# A two-helix minibinder on a response regulator

## The starting design

The target was a response regulator transcription factor from Alphaproteobacteria, possibly a single domain of it. Every structure and binding effect described here was predicted by computation, not measured.

Target sequence: MSVEQKTRVLVIDDDPLILELVSTLLGTLECTVVGSALNGAEGLVLFTEERPDLVLLDFMMPGLSGLETLKKMLEIEPKATVVMLTAVENSAVSDDCILAGAQDFIRKDLPPNDLARRLSDLVNKIRIA

Starting binder, 63 residues: SEALREYEELKIFIANLIERASKIYNKRAERGAPEERLEKTAKYIIEAVDYLLKMLEEMKKEL

In silico complex, binder last:
């Protein structure tokens, strides 16, 4: 049996409160936050430098949007696992992201206990896969 | 022990969240955020800290 490695996670969101909360919650899980960024451009630099197992990517960002950032990440690494963070789920928006290659969505406006459960489920799925 | 280490680490995570989230709250207040937004920010921070404190108490029972 191989030694289990912690899932390496990159978090990208222009809301610093979301970055702090999500990073703190991830710190309680079997994963390591290898970087965090307040915008897509910084996120892409960290993505190429850190080669994370999982990217949590804000959908609504000023400047380079979440969708544009997702597309650029998948151009660099087509097998990257990117999960979108969203305040609102809209079927047209989710369809565009899924067609671009996003793995899933997580609502970032969930109560902290529900958000923690969603993050835990995600980290566990990636570790098993 | 590993349990004690995880317990102490969670205490650090909670302290760091309180410090950094409070700075975010203060910046929003300084920049004139509407009272409703400040209330939602504070409520979310309190709920997050409350969740983590409950987790800390559960870990303490195993020490």
């Amino acid at each position: 049996m191989s030694v289990e490695q912690k899932t390496r996670v990159l978090v990208i969101d222009d809301d610093p409160l979301i970055l702090e909360l999500v990073s703190t919650l991830l710190g309680t899980l079997e994963c390591t936050v290898v970087g965090s960024a307040l915008n897509g451009a910084e996120g892409l630099v960290l993505f190429t430098e850190e080669r994370p197992d999982l990217v949590l990517l804000d959908f609504m960002m000023p400047g380079l949007s979440g969708l544009e950032t997702l597309k650029k990440m998948l151009e660099i690494e087509p097998k990257a696992t990117v999960v979108m963070l969203t305040a609102v789920e809209n079927s047209a928006v989710s369809d565009d992201c899924i067609l671009a290659g996003a793995q899933d969505f997580i609502r970032k406006d969930l109560p902290p206990n529900d958000l923690a459960r969603r993050l835990s489920d995600l980290v566990n799925k990636i570790r098993i896969a | 022990s590993e349990a004690l280490r995880e317990y102490e680490e969670l205490k650090i995570f909670i302290a760091n969240l309180i410090e950094r989230a409070s700075k975010i709250y203060n910046k929003r207040a300084e920049r004139g955020a509407p009272e409703e937004r400040l209330e939602k920010t504070a409520k979310y921070i309190i709920e997050a800290v409350d969740y983590l404190l409950k987790m800390l108490e559960e870990m303490k029972k195993e020490l």

On binder helix 1, Phe13 lay against target Gly27, Leu17 against target Glu20 and Thr24, and Ile24 against target Pro16 and Leu17. Binder Arg20 and Arg28 formed salt bridges with target Glu20 and Asp15, respectively.

On binder helix 2, Tyr44 touched target Leu17, Leu21 and Pro112 and hydrogen-bonded to the backbone of target Lys108. Binder Ile45 also met target Leu17, while Glu47 and Ala48 rested on target Pro112. Binder Tyr51 covered target Leu25, Asn113 and Ala116, and Met55 reached target Thr28.

Each design carried one binder mutation and was compared with the reference, the best design up to that point.

## Around target Thr28, Pro16 and Pro112

With M55H, predicted binding dropped. Binder Met55 had rested against target Thr28, which histidine only grazed, and binder Glu6 now sat near the like-charged target Glu30. A rigid, polar ring probably fitted the threonine less well than flexible methionine.

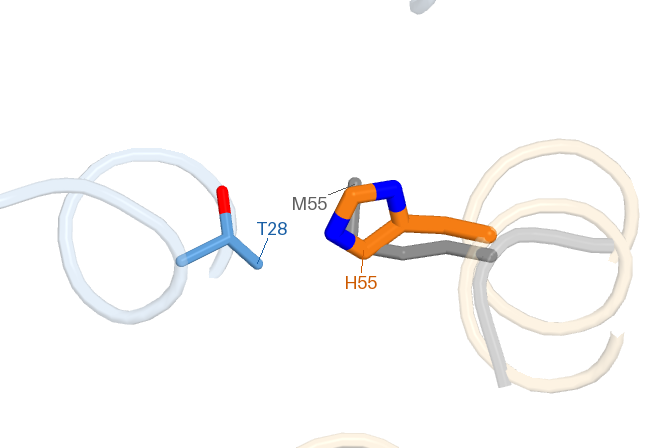
M55H beside target Thr28, with the old side chain gray, the new one orange and target residues blue. In every panel, a dashed line is a polar contact in that particular model; some don't hold up in repeat predictions, and the text doesn't count them.

Relative to the reference, I24T weakened the modelled association. Binder Ile24 had fitted against target Pro16 and Leu17, but threonine hardly reached either. The shorter, more polar side chain apparently left this nonpolar patch poorly covered.

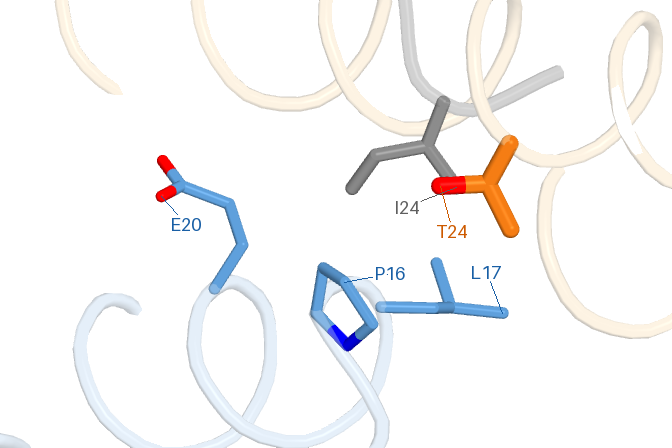
I24T with target Pro16, Leu17 and Glu20.

For E47K, predicted affinity was far lower. Binder Glu47 had leaned on target Pro112, and with lysine the complex could not be modelled reliably. The charge reversal may have mattered, but a contact with uncharged proline did not explain the loss.

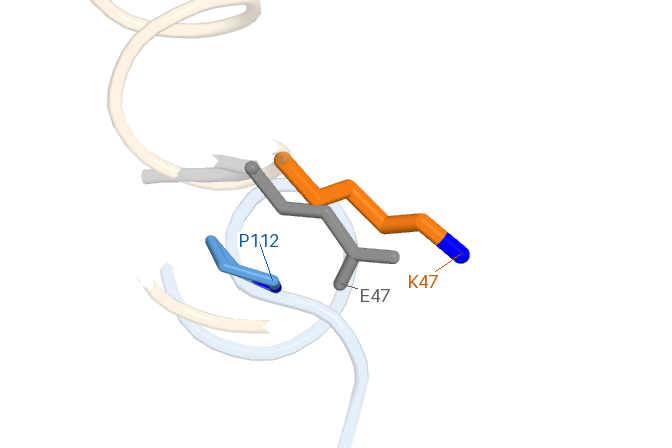
E47K, laid onto the earlier design's pose, near target Pro112.

With I24L on the binder, computed affinity decreased. No dependable binding pose emerged to compare with isoleucine's contacts on target Pro16 and Leu17. Leucine is just as large and nonpolar but branches farther from the backbone, so this position may have needed isoleucine's shape as well as its chemistry.

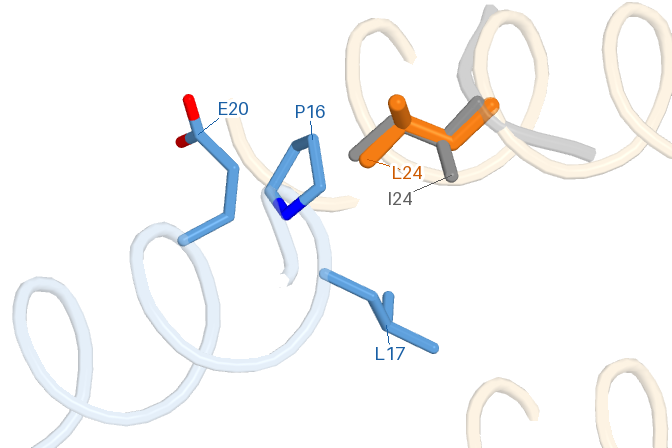
I24L with target Pro16, Leu17 and Glu20.

## The face formed by target Leu17 to Gly27

According to the model, L17F likely enhanced binding. Binder Leu17 had touched target Glu20 and Thr24; phenylalanine kept both and extended to target Leu21, while binder Leu52 gained contact with target Thr24. The larger ring plausibly buried more nonpolar surface. This design became the reference.

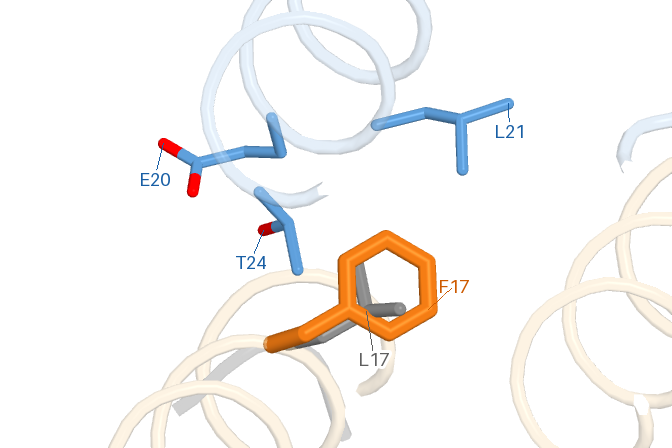
L17F against target Glu20, Leu21 and Thr24.

Given Y44W, predicted binding fell. In the reference, binder Tyr44 touched target Leu21 and Pro112 and hydrogen-bonded to the backbone of target Leu110. Tryptophan lost that bond and added contacts with target Leu17 and Ile18. The wider contact did not help, perhaps because the double ring was too bulky.

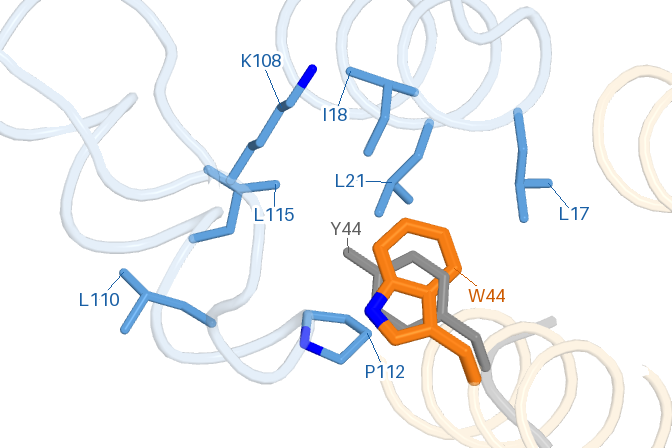
Y44W among target Leu17, Ile18, Leu21, Leu110 and Pro112.

Compared with the reference, F17Y greatly weakened the modelled association. Like phenylalanine, tyrosine lay on target Glu20, Leu21 and Thr24. Binder Ala48 gained contact with target Leu21, and binder Tyr44 lost target Pro112. These shifts hardly accounted for so large a loss, though burying the added hydroxyl may have been costly.

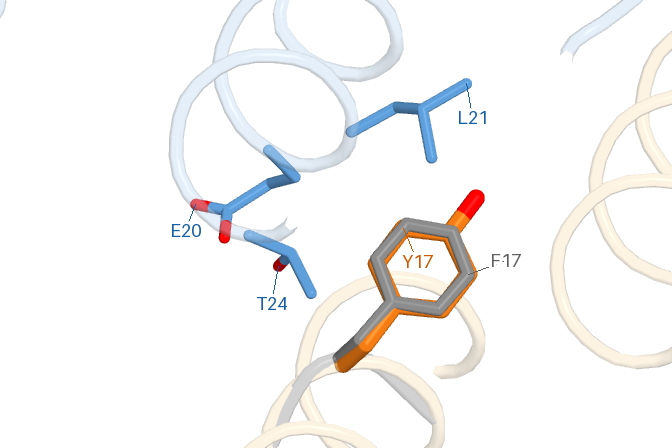
F17Y against target Glu20, Leu21 and Thr24.

For Y44H, predicted affinity was lower. Histidine gave up tyrosine's contacts with target Leu21 and Pro112 and its backbone hydrogen bond, and only brushed target Leu17. Nearby, binder Tyr51 gained target Pro112 as binder Ala48 lost it. Histidine seemed to find no snug contact to replace those it had shed.

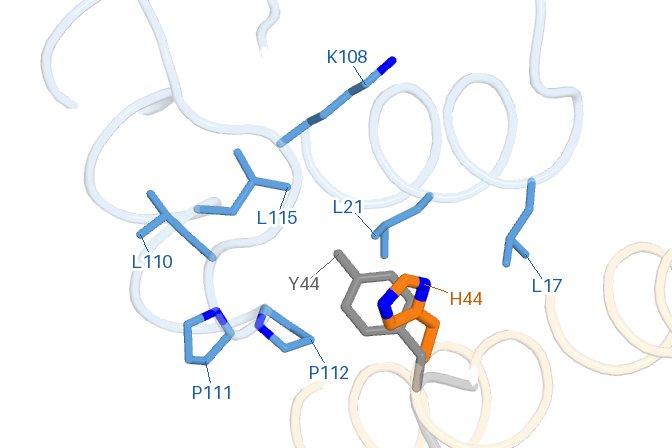
Y44H near target Leu17, Leu21, Leu110 and Pro112.

With F13L, computed affinity increased greatly. Leucine lay against target Gly27 just as phenylalanine had, so the contacts did not explain the gain. Glycine leaves the helix backbone exposed, and a smaller side chain may have settled onto it more easily. The new reference carried F13L/L17F.

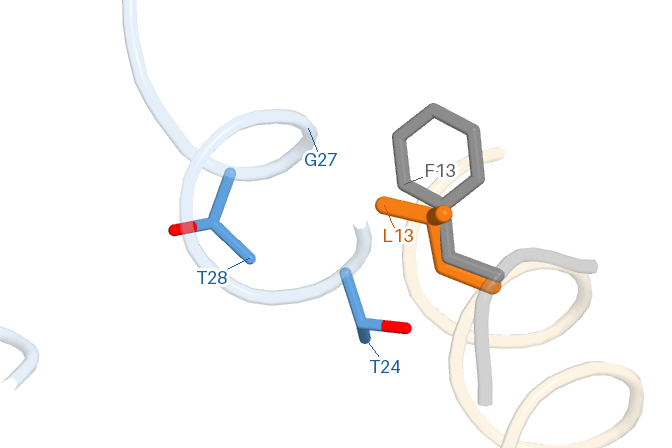
F13L beside target Thr24, Gly27 and Thr28.

Applied to this reference, Y44W likely diminished binding in the model. Binder Tyr44 now hydrogen-bonded to the backbone at target Lys108 and Leu110. Tryptophan kept the Leu110 bond and the contact with target Leu21, gained target Leu17 and Ile18, and lost Lys108 and Pro112. Losing ground even with a backbone bond retained again suggested excess bulk.

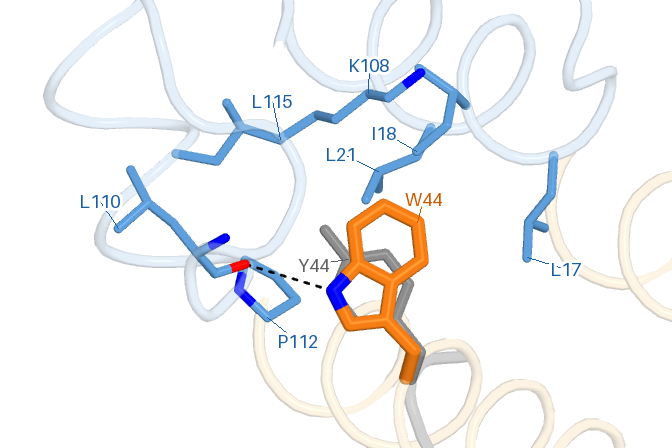
Y44W among target Leu17, Ile18, Leu21, Lys108, Leu110 and Pro112.

With F17E, predicted binding dropped sharply. Glutamate still touched target Glu20 and Thr24 and hydrogen-bonded to the threonine, but it lost phenylalanine's contact with target Leu21 and placed a negative charge near Glu20. Repulsion and lost nonpolar contact probably outweighed the new bond.

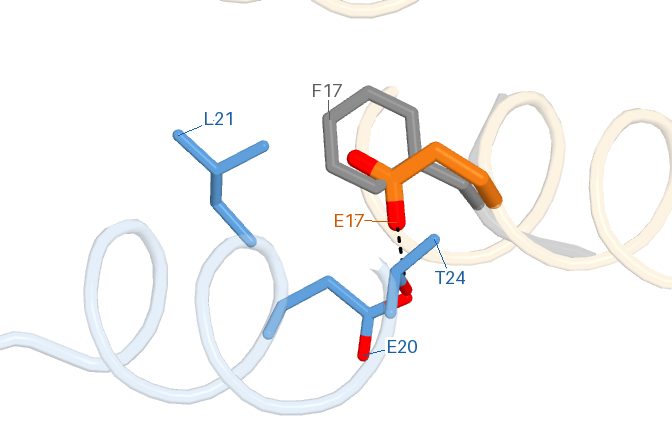
F17E beside target Glu20, Leu21 and Thr24.

Relative to the reference, Y44V strengthened the modelled association. Valine abandoned tyrosine's backbone hydrogen bonds and its contacts with target Leu21 and Pro112, resting on target Leu17 instead, while binder Tyr51 picked up Pro112. The bonds were evidently dispensable, and a compact side chain may have let helix 2 seat better. The reference became F13L/L17F/Y44V.

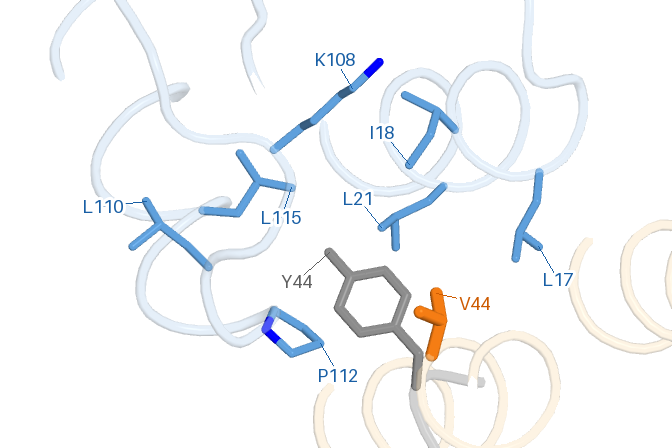
Y44V near target Leu17, Leu21, Lys108, Leu110 and Pro112.

## Target Asn113 and the adjoining helix face

For Y51L, predicted affinity was similar, and the reference was kept. Binder Tyr51 had spanned target Leu25, Pro112, Asn113 and Ala116, whereas leucine reached only Pro112 and Asn113. The ring's extra coverage appeared to contribute little.

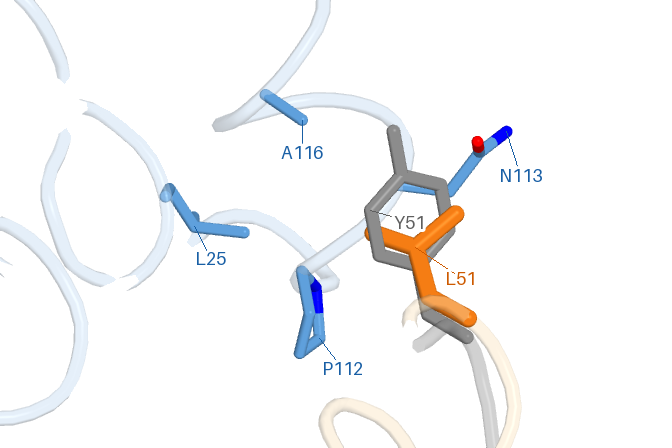
Y51L with target Leu25, Pro112, Asn113 and Ala116.

With F17T on the binder, computed affinity decreased. Threonine touched and hydrogen-bonded to target Thr24 but fell short of target Glu20 and Leu21. As with glutamate, a polar bond did not seem to compensate for the surface phenylalanine had covered.

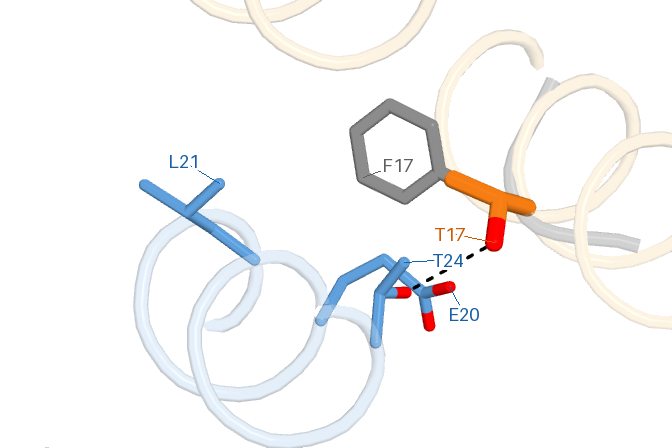
F17T beside target Glu20, Leu21 and Thr24.

By the model's account, V44T likely had little effect on binding, so valine stayed. Threonine rested on target Leu17 as valine had. The two have nearly the same branched shape, which suggested that fit mattered more here than strictly nonpolar character.

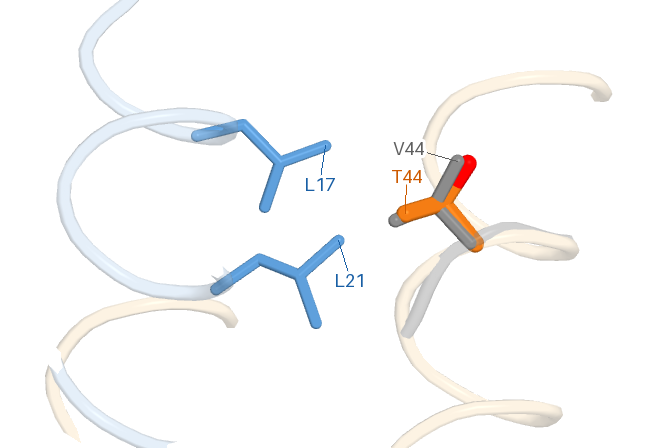
V44T near target Leu17 and Leu21.

Given R28K, predicted binding stayed about level, and arginine was retained. Binder Arg28 had formed a salt bridge with target Asp15, whereas lysine made only glancing contact; binder Tyr51 also lost target Pro112. The bridge probably added little, although the positive charge was present in both designs.

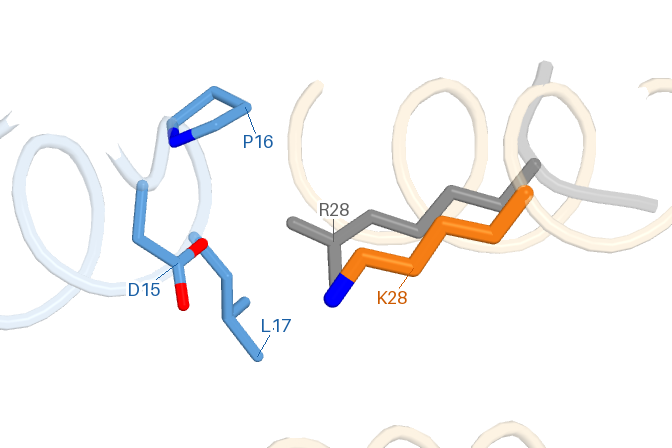
R28K near target Asp15, Pro16 and Leu17.

Against the reference, Y51D left the modelled association about the same and was not adopted. Of tyrosine's partners, aspartate touched only target Asn113, hydrogen-bonding to its backbone, and binder Leu52 lost target Thr24. The bond may have offset these losses, or position 51 may simply have been permissive, as leucine had suggested.

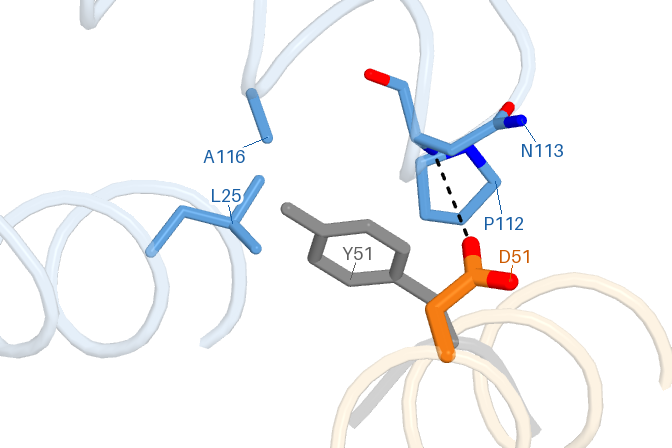
Y51D with target Leu25, Pro112, Asn113 and Ala116.

## Beside target Thr24 and Leu17

For L52Q, predicted affinity was lower. Binder Leu52 had sat against target Thr24, while glutamine merely skimmed target Thr24, Leu25 and Thr28. A polar amide was probably a poor substitute for leucine's close nonpolar contact.

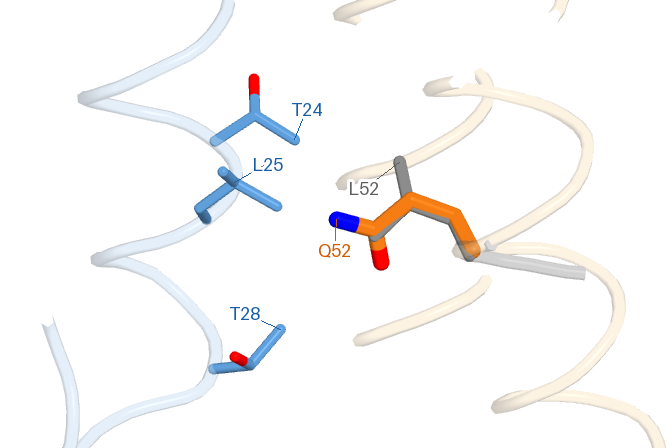
L52Q near target Thr24, Leu25 and Thr28.

With A21Y, computed affinity decreased. Binder Ala21 had scarcely touched target Leu17. Tyrosine pressed against it, and binder Arg28 also gained contact there, but binder Val44 and Ile45 both lost it, and binder Tyr51 lost target Pro112. The large ring seemed to displace helix 2 from the target.

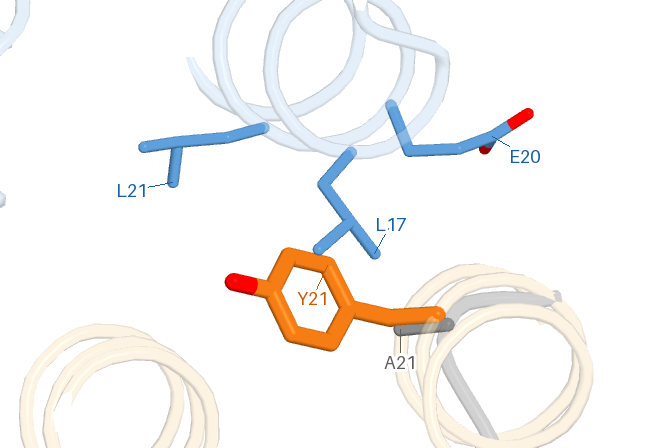
A21Y beside target Leu17, Glu20 and Leu21.

## What the predictions favor

The best design was F13L/L17F/Y44V, predicted to bind far better than the start and modelled with a confident interface.

Final binder: SEALREYEELKILIANFIERASKIYNKRAERGAPEERLEKTAKVIIEAVDYLLKMLEEMKKEL

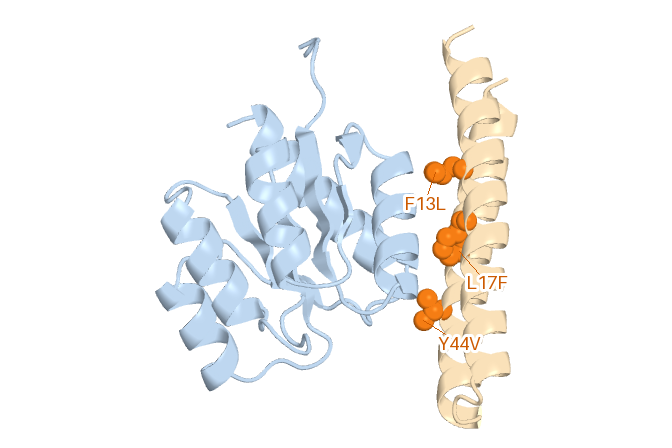
The whole final complex, with the target pale blue, the binder pale orange and the side chains that differ from the start as orange spheres.

The predictions favored well-fitted nonpolar side chains along the target helix from Pro16 to Thr28. On binder helix 1, that meant leucine rather than phenylalanine at 13, against target Thr24 and Gly27; phenylalanine at 17, over target Glu20, Leu21 and Thr24; and isoleucine at 24, on target Pro16 and Leu17. Alanine at 21 appeared to leave room for helix 2.

On binder helix 2, they favored a small branched residue at 44, valine or threonine, which in the final design shared target Leu17 with binder Thr41 and Ile45. Leucine at 52 and methionine at 55 suited target Thr24 and Thr28, and glutamate was strongly preferred to lysine at 47. Position 51 tolerated tyrosine, leucine or aspartate, and position 28 either arginine or lysine. The salt bridge from binder Arg20 to target Glu20 remained in the final design but was never tested.

The changes to avoid, by these predictions, were a hydroxyl or negative charge at binder position 17, rings at 21 or 44, polar replacements at 24, 52 or 55, and even the conservative swap to leucine at 24. Extra contacts or hydrogen bonds alone did not reliably improve predicted binding; side-chain size and shape appeared to be the better guide.